User: The target is a PadR family transcriptional regulator from Terriglobus.

Target sequence: MSDLLLNAPDLMILLAILRLGEEAYGVPLCDEISSLTGKSAALASIYKTLERLEAAGLIASRMGQPSAERGGRAKRFVRVTDQGLRAIDHTRTSLNQLWQDVPSFANGAKTRGAR

Starting nanobody, numbered sequentially: QVQLQESGGGLVQAGGSLRLSCAVSGITFTILGMYWYRQAPGKQRELVAIIRFVGSTKYADSAKGRFTISRDNTKNTVYLQMDNLKPEDTAVYYCNAYTSYDDYWGQGTQVTVSS

Modelled complex:
């Protein structure tokens, strides 16, 4: 259970897998993360993270059909397992609890109970 | 004992509308996406529409602008609203549940569009 609290890179990749659904494999994952974070993501780093997440049981993979556009290589599609979903939820809940104790950073929140 | 039960198929004249439903029962895994496929006689099964866990949708070119996929998470039910039907939409329509464990298929419902 202590291993279910995700670091930010692992959380982001798991969420990108959920966003891409049936199209989740290395290249679209890299593009999704780069687009949403504004930072270039290296495909090799994505593959290393996917390997680690699968070894931890947080994702599962299946092979797609080979494509001439990829030099005949099959695409390795990934999905989030129930264990991965629980890890995402645990991480979100933990962050929300910690965030709940942090006061507003907005200046000028002076009225309590005002309509 | 996962069961997918399609309904709402039938005979309709060209230009008409049908609403397909797919109810999922007996599932202990998380639904990551619901898909509609169709298969016309002598043709390969083809994707029609997707609704993903995060709510995003995707449509085949032949369905864009005429078909709408939606879901009711409280009933574990997905719908395919099919408007402006054409004879070429005649097919058996299948729902598919893409889950955190495996994929599950319904038995199909016949849609026949006459003109």

Expert: Every structure and binding outcome here is computed, not measured.

User: Does p.Tyr101Gly + p.Asp102Glu make this a better binder?

Expert: No, it is predicted to be far worse. In the nanobody's CDR3, Tyr101 makes a backbone hydrogen bond to target Arg79, which Asp102 grazes. The variant has no reliable pose. Glycine may loosen the loop, but the swaps can't be judged separately.

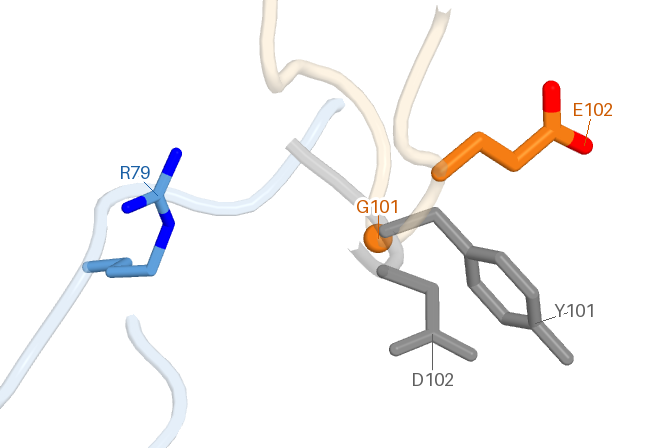
The p.Tyr101Gly + p.Asp102Glu swaps near target Arg79, with old side chains gray, new ones orange and target residues blue. Only one of the repeated predictions is pictured each time, with dashes for its possible hydrogen bonds; only those that persist from model to model count as bonds in the text.

User: Does p.Leu32Gly + p.Ser100Phe improve recognition of the target?

Expert: No, predicted recognition worsens. CDR3's Ser100 packs against target Thr81 and Asp82 and hydrogen-bonds to Asp82, while CDR1's Leu32 brushes Leu18, Arg79, Val80 and Leu85. The variant docks differently, with Phe100 on target Arg62, Met63 and Phe77, and Gly32 skimming Leu20, Glu22 and Glu23. The ring may not fit serine's site.

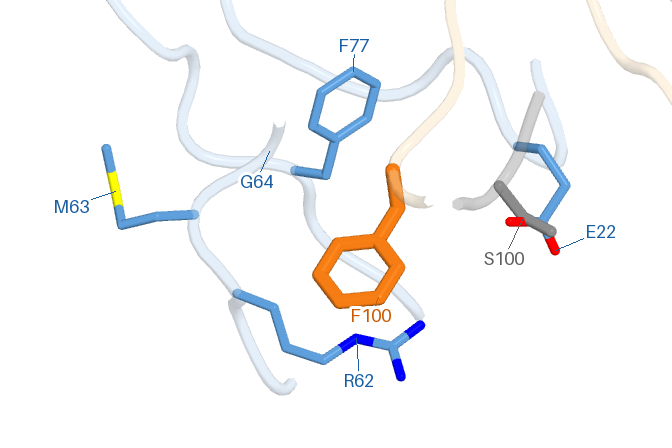
The p.Ser100Phe swap near target Arg62, Met63 and Phe77, with the old binder overlaid on the new pose.

User: Is p.Leu32Asn + p.Tyr35Arg worse at binding than the incumbent?

Expert: Yes, far worse in the prediction. CDR1's Tyr35 originally rests on target Glu22. Arginine could in principle pair with that acid, but with polar Asn32 also replacing leucine, no dependable pose emerges.

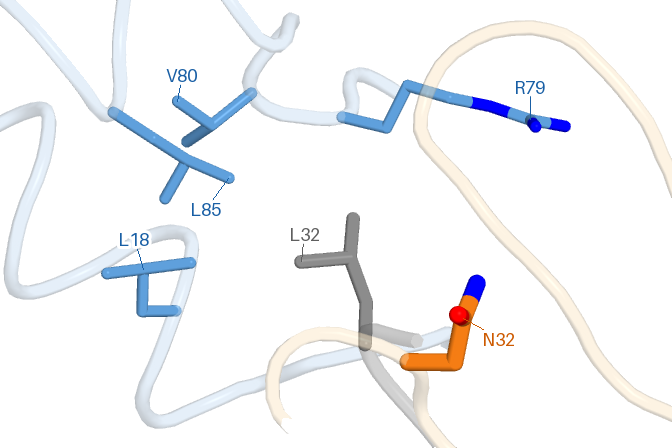
The p.Leu32Asn swap overlaid on the earlier pose, near target Leu18, Arg79, Val80 and Leu85.

User: Does p.Thr30Val + p.Ser100Asn weaken binding?

Expert: Yes, it is expected to. In CDR1, Val30 keeps threonine's packing on target Leu85 but lacks the hydroxyl to bond with Asp82. The nanobody's Asn100 still bonds to Asp82 but loses serine's packing. Either loss could matter.

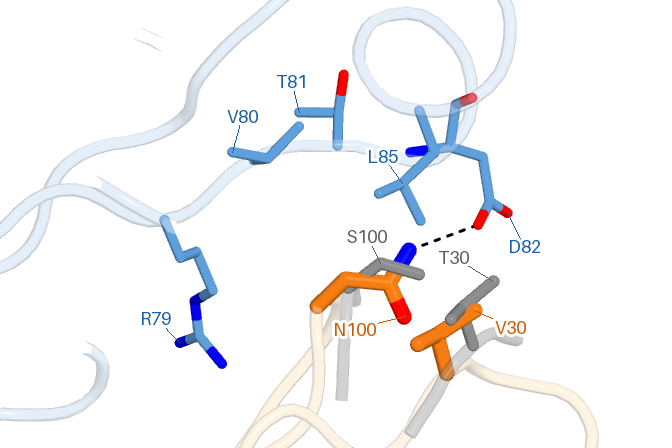
The p.Thr30Val + p.Ser100Asn swaps near target Thr81, Asp82 and Leu85.

User: Is p.Phe29Leu + p.Ser100Asn worth synthesizing for tighter binding?

Expert: No, it is predicted to bind worse. CDR1's Phe29 only grazes target Asp82, yet the variant has no trustworthy pose. Phenylalanine may support the loop, though the accompanying Asn100 clouds that inference.

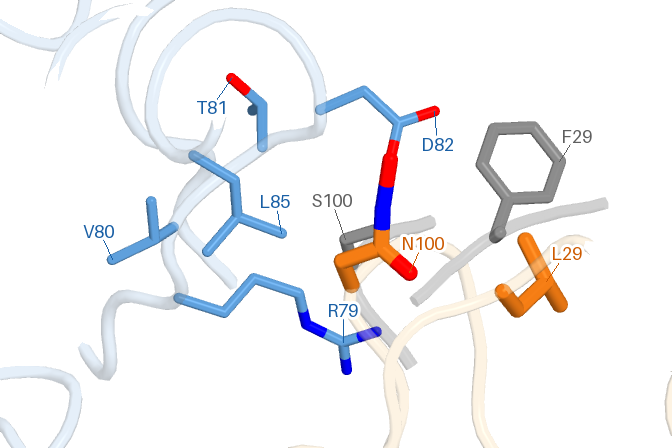
The p.Phe29Leu + p.Ser100Asn swaps near target Thr81 and Asp82.

User: Does p.Leu32Phe + p.Ser100Thr make a better binder?

Expert: No, a much worse one by prediction, with no credible pose. Threonine retains the hydroxyl that serine offers target Asp82, whereas phenylalanine adds bulk near target Arg79 and Val80. Crowding is possible, but unproven.

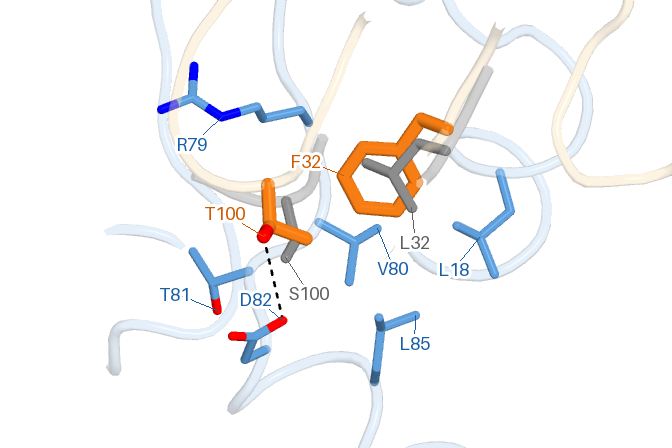
The p.Leu32Phe + p.Ser100Thr swaps near target Arg79, Val80 and Asp82.

User: Does p.Thr99Tyr improve recognition?

Expert: No, computed recognition falls sharply. CDR3's Thr99 bonds to target Arg79 through its backbone. Tyrosine has the same backbone, yet no convincing pose forms, suggesting that its ring disturbs the loop's fit.

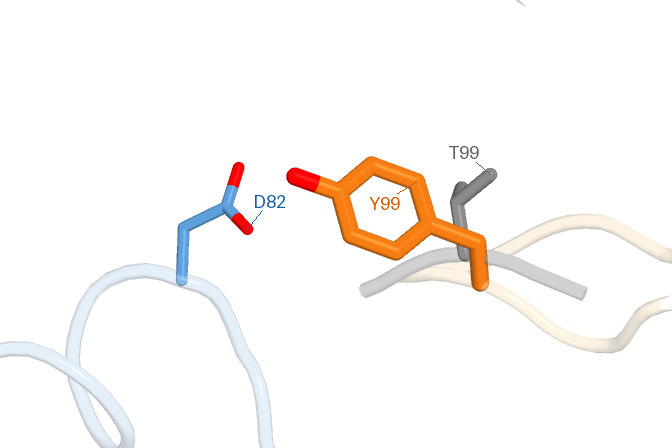
The p.Thr99Tyr swap near target Asp82.

User: Is p.Phe53Leu + p.Ser100Thr worse than the incumbent?

Expert: No, it is predicted to be better, and replaces the starting design as incumbent. Thr100 keeps serine's contacts and also reaches target Leu85, plausibly through its extra methyl. In CDR2, Leu53 only brushes target Leu18, where phenylalanine packed. The nanobody's Tyr35 gains a hydrogen bond to target Glu22. Neither swap can claim sole credit, but Thr100 is evidently tolerated, casting suspicion on Phe32 earlier.

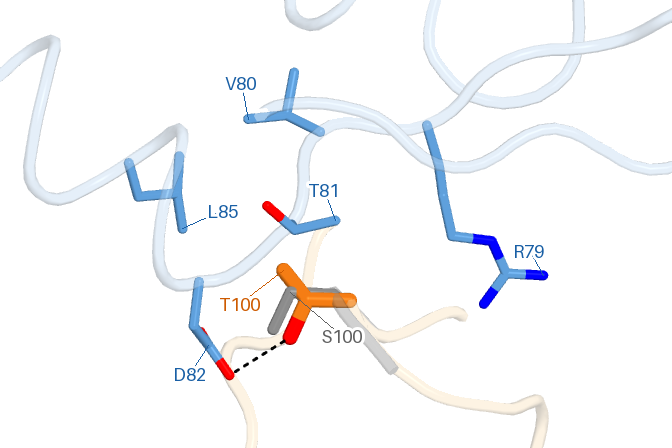
The p.Ser100Thr swap near target Thr81, Asp82 and Leu85.

User: Does p.Leu53Trp weaken binding?

Expert: Yes, according to the prediction. Tryptophan packs on target Leu18 and Leu85, which leucine scarcely reaches. That looks like a good hydrophobic match, so the contacts don't explain the decline.

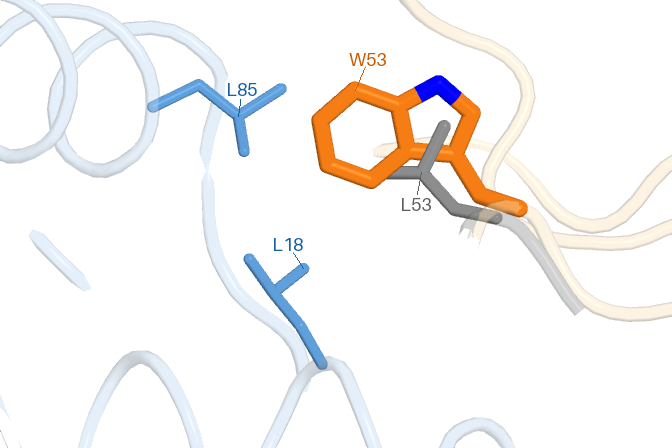
The p.Leu53Trp swap near target Leu18 and Leu85.

User: Is p.Thr30Ala worth making for tighter binding?

Expert: Probably not; predicted binding is about the same, so Thr30 stays. Alanine gives up the side-chain bond to target Asp82 and the packing on Leu85, but bonds to Asp82 through its backbone. The hydroxyl appears dispensable.

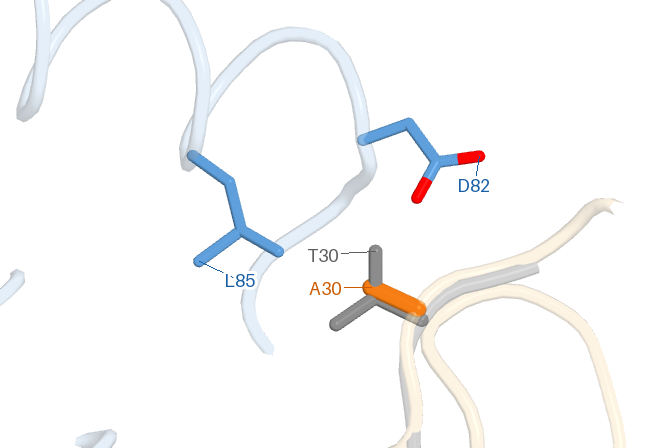
The p.Thr30Ala swap near target Asp82 and Leu85.

User: Does p.Thr100Glu make a better binder?

Expert: No, it is modelled as far worse. Glutamate makes hydrogen bonds involving backbone at target Arg79 and Asp82, but loses Leu85 and puts negative charge beside Asp82, where threonine's hydroxyl bonded. Repulsion is a likely contributor. The nanobody's Tyr101 and Asp103 also release target Arg79, and new CDR2 contacts don't compensate.

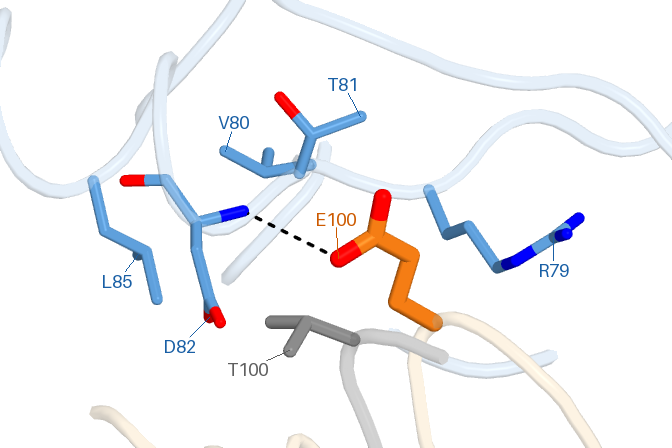
The p.Thr100Glu swap near target Arg79, Thr81 and Asp82.

User: Does p.Tyr98Arg improve recognition?

Expert: Yes, predicted recognition improves, making this the incumbent. In CDR3, Arg98 packs on target Glu22 and Arg79 as tyrosine does, and adds a hydrogen bond to the Val78 backbone. The nanobody's Asp102 gains a salt bridge with target Arg62, and its Leu32 settles against Arg79. These gains seem to outweigh the like charge near Arg79 and the loss of Tyr101's backbone bond.

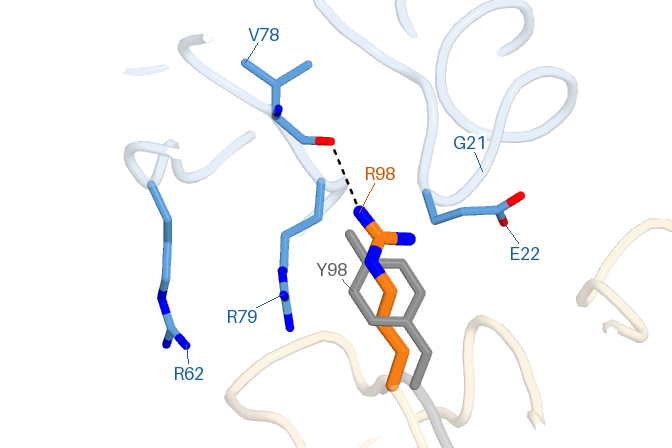
The p.Tyr98Arg swap near target Glu22, Arg62, Val78 and Arg79.

User: Is p.Arg98Tyr + p.Thr100Asn worse than the incumbent?

Expert: Yes, much worse as modelled. Restoring tyrosine removes the bond to target Val78, and Asn100 retains only packing on target Leu85. The nanobody's Asp102 and Asp103 both lose their salt bridges, though its Leu53 now packs on target Leu18.

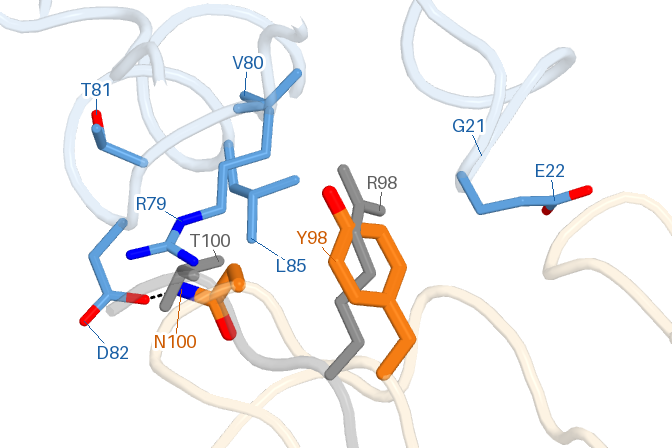
The p.Arg98Tyr + p.Thr100Asn swaps near target Glu22, Arg79, Asp82 and Leu85.

User: Does p.Tyr35Asn weaken binding?

Expert: No, predicted binding looks about the same, and the incumbent stands. The shorter asparagine loses tyrosine's bond and packing with target Glu22, while the nanobody's Arg98 lets go of target Val78 and Arg79. The contacts don't explain why this costs so little.

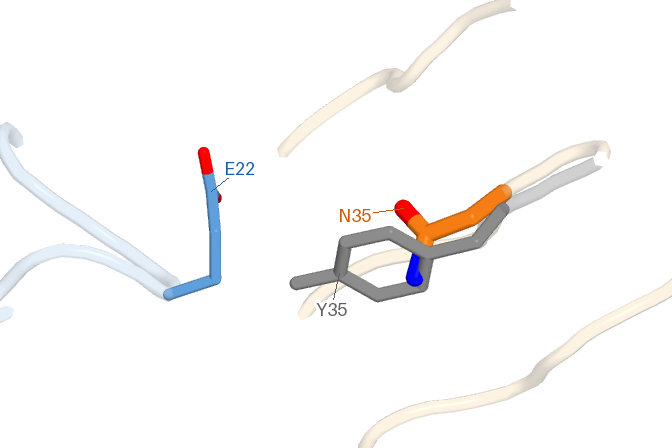
The p.Tyr35Asn swap near target Glu22.

User: Is p.Arg98Gln worth synthesizing for tighter binding?

Expert: No, it is expected to bind worse. Glutamine merely skims target Gly21, Glu22 and Arg79. The nanobody regains Tyr101's backbone bond but loses Tyr35's bond to target Glu22 and Asp102's bridge to Arg62. Arginine's reach, or its charge near Glu22, may be what suits this site.

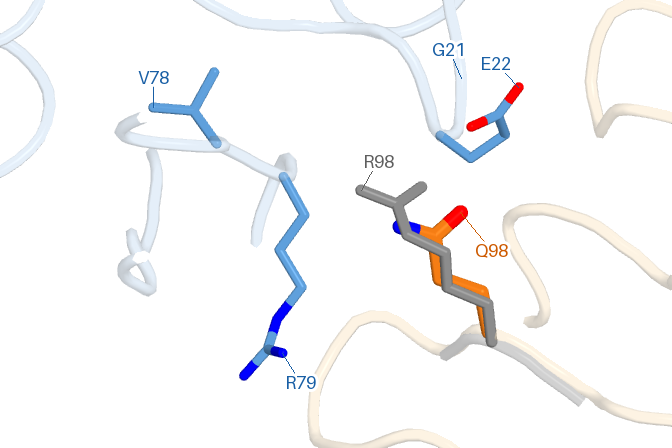
The p.Arg98Gln swap near target Gly21, Glu22, Val78 and Arg79.

User: Does p.Thr100Asn alone make a better binder?

Expert: No, the prediction is far worse. Asparagine bonds to target Arg79, Asp82 and the Val80 backbone, but sheds threonine's packing. The nanobody's Thr30, Leu32 and Arg98 each lose a contact, although its Arg52 gains some. This step suggests that a compact fit matters more here than extra hydrogen bonds.

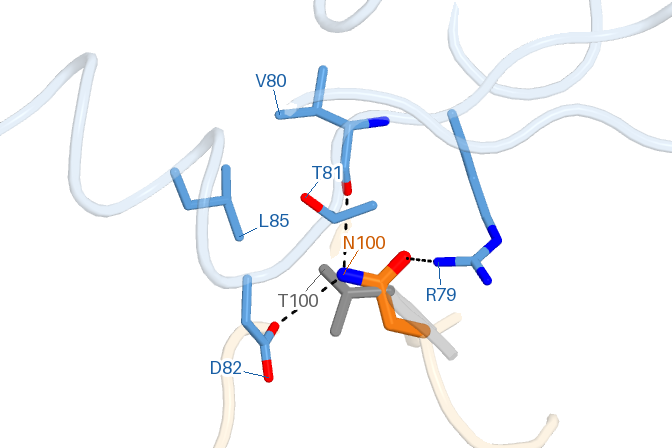
The p.Thr100Asn swap near target Arg79, Val80 and Asp82.

User: Does p.Ser56Ile improve recognition?

Expert: Yes, computed recognition improves, and the swap is kept. CDR2's Ser56 hardly reaches target Arg19, whereas isoleucine packs against it, plausibly along arginine's nonpolar stem. The nanobody's Arg52 also gains a bond to the backbone of target Arg19 and packing on Leu20 and Gly21.

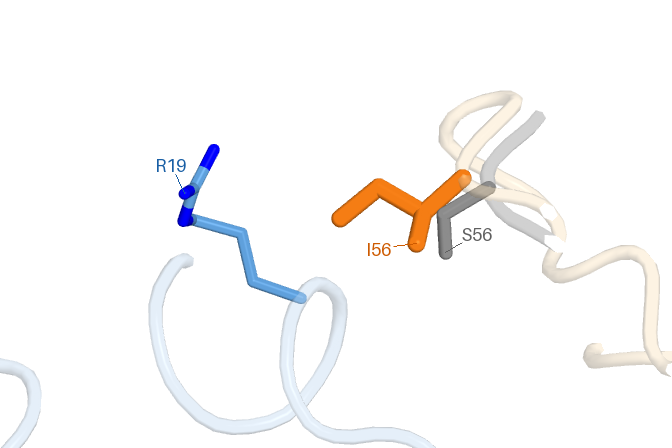
The p.Ser56Ile swap near target Arg19.

User: Which design is best overall, and what does this target want?

Expert: The best carries p.Phe53Leu + p.Ser56Ile + p.Tyr98Arg + p.Ser100Thr. It is predicted to bind far better than the start, with a confidently modelled interface.

Final sequence: QVQLQESGGGLVQAGGSLRLSCAVSGITFTILGMYWYRQAPGKQRELVAIIRLVGITKYADSAKGRFTISRDNTKNTVYLQMDNLKPEDTAVYYCNARTTYDDYWGQGTQVTVSS

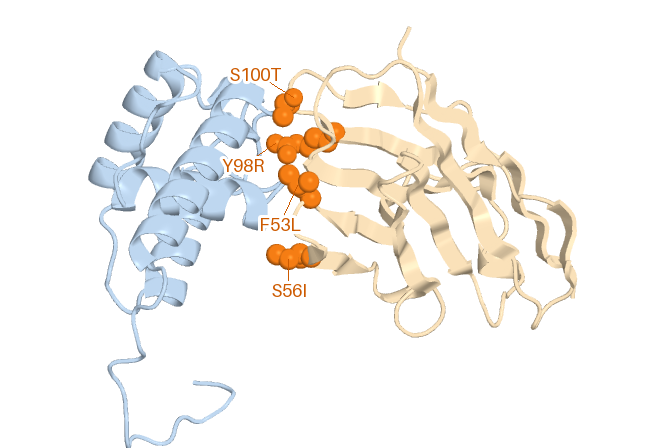
The final complex, with the target pale blue, the binder pale orange and the changed side chains as orange spheres.

The predictions favor a binder that holds two patches. Along target Val78 to Leu85, they favor CDR3 with long, basic Arg98, compact Thr99 bonding through its backbone, and a small hydroxyl side chain at 100 beside target Asp82. The nanobody's acidic Asp103 pairs with target Arg79.

Along target Leu18 to Glu23, they favor hydrophobic Ile56 against Arg19. The nanobody's Val54 and Ile50 add packing, and its Arg52 bridges both target glutamates, though none of those three is varied here. Binder positions 30 and 35 tolerate alanine and asparagine, respectively.

The predictions argue against glutamate or asparagine at binder position 100, tyrosine at 99, tryptophan at 53 and glutamine at 98. Leu32, Phe29, Tyr101 and Asp102 are safest left alone, although the evidence against changing them comes only from paired swaps.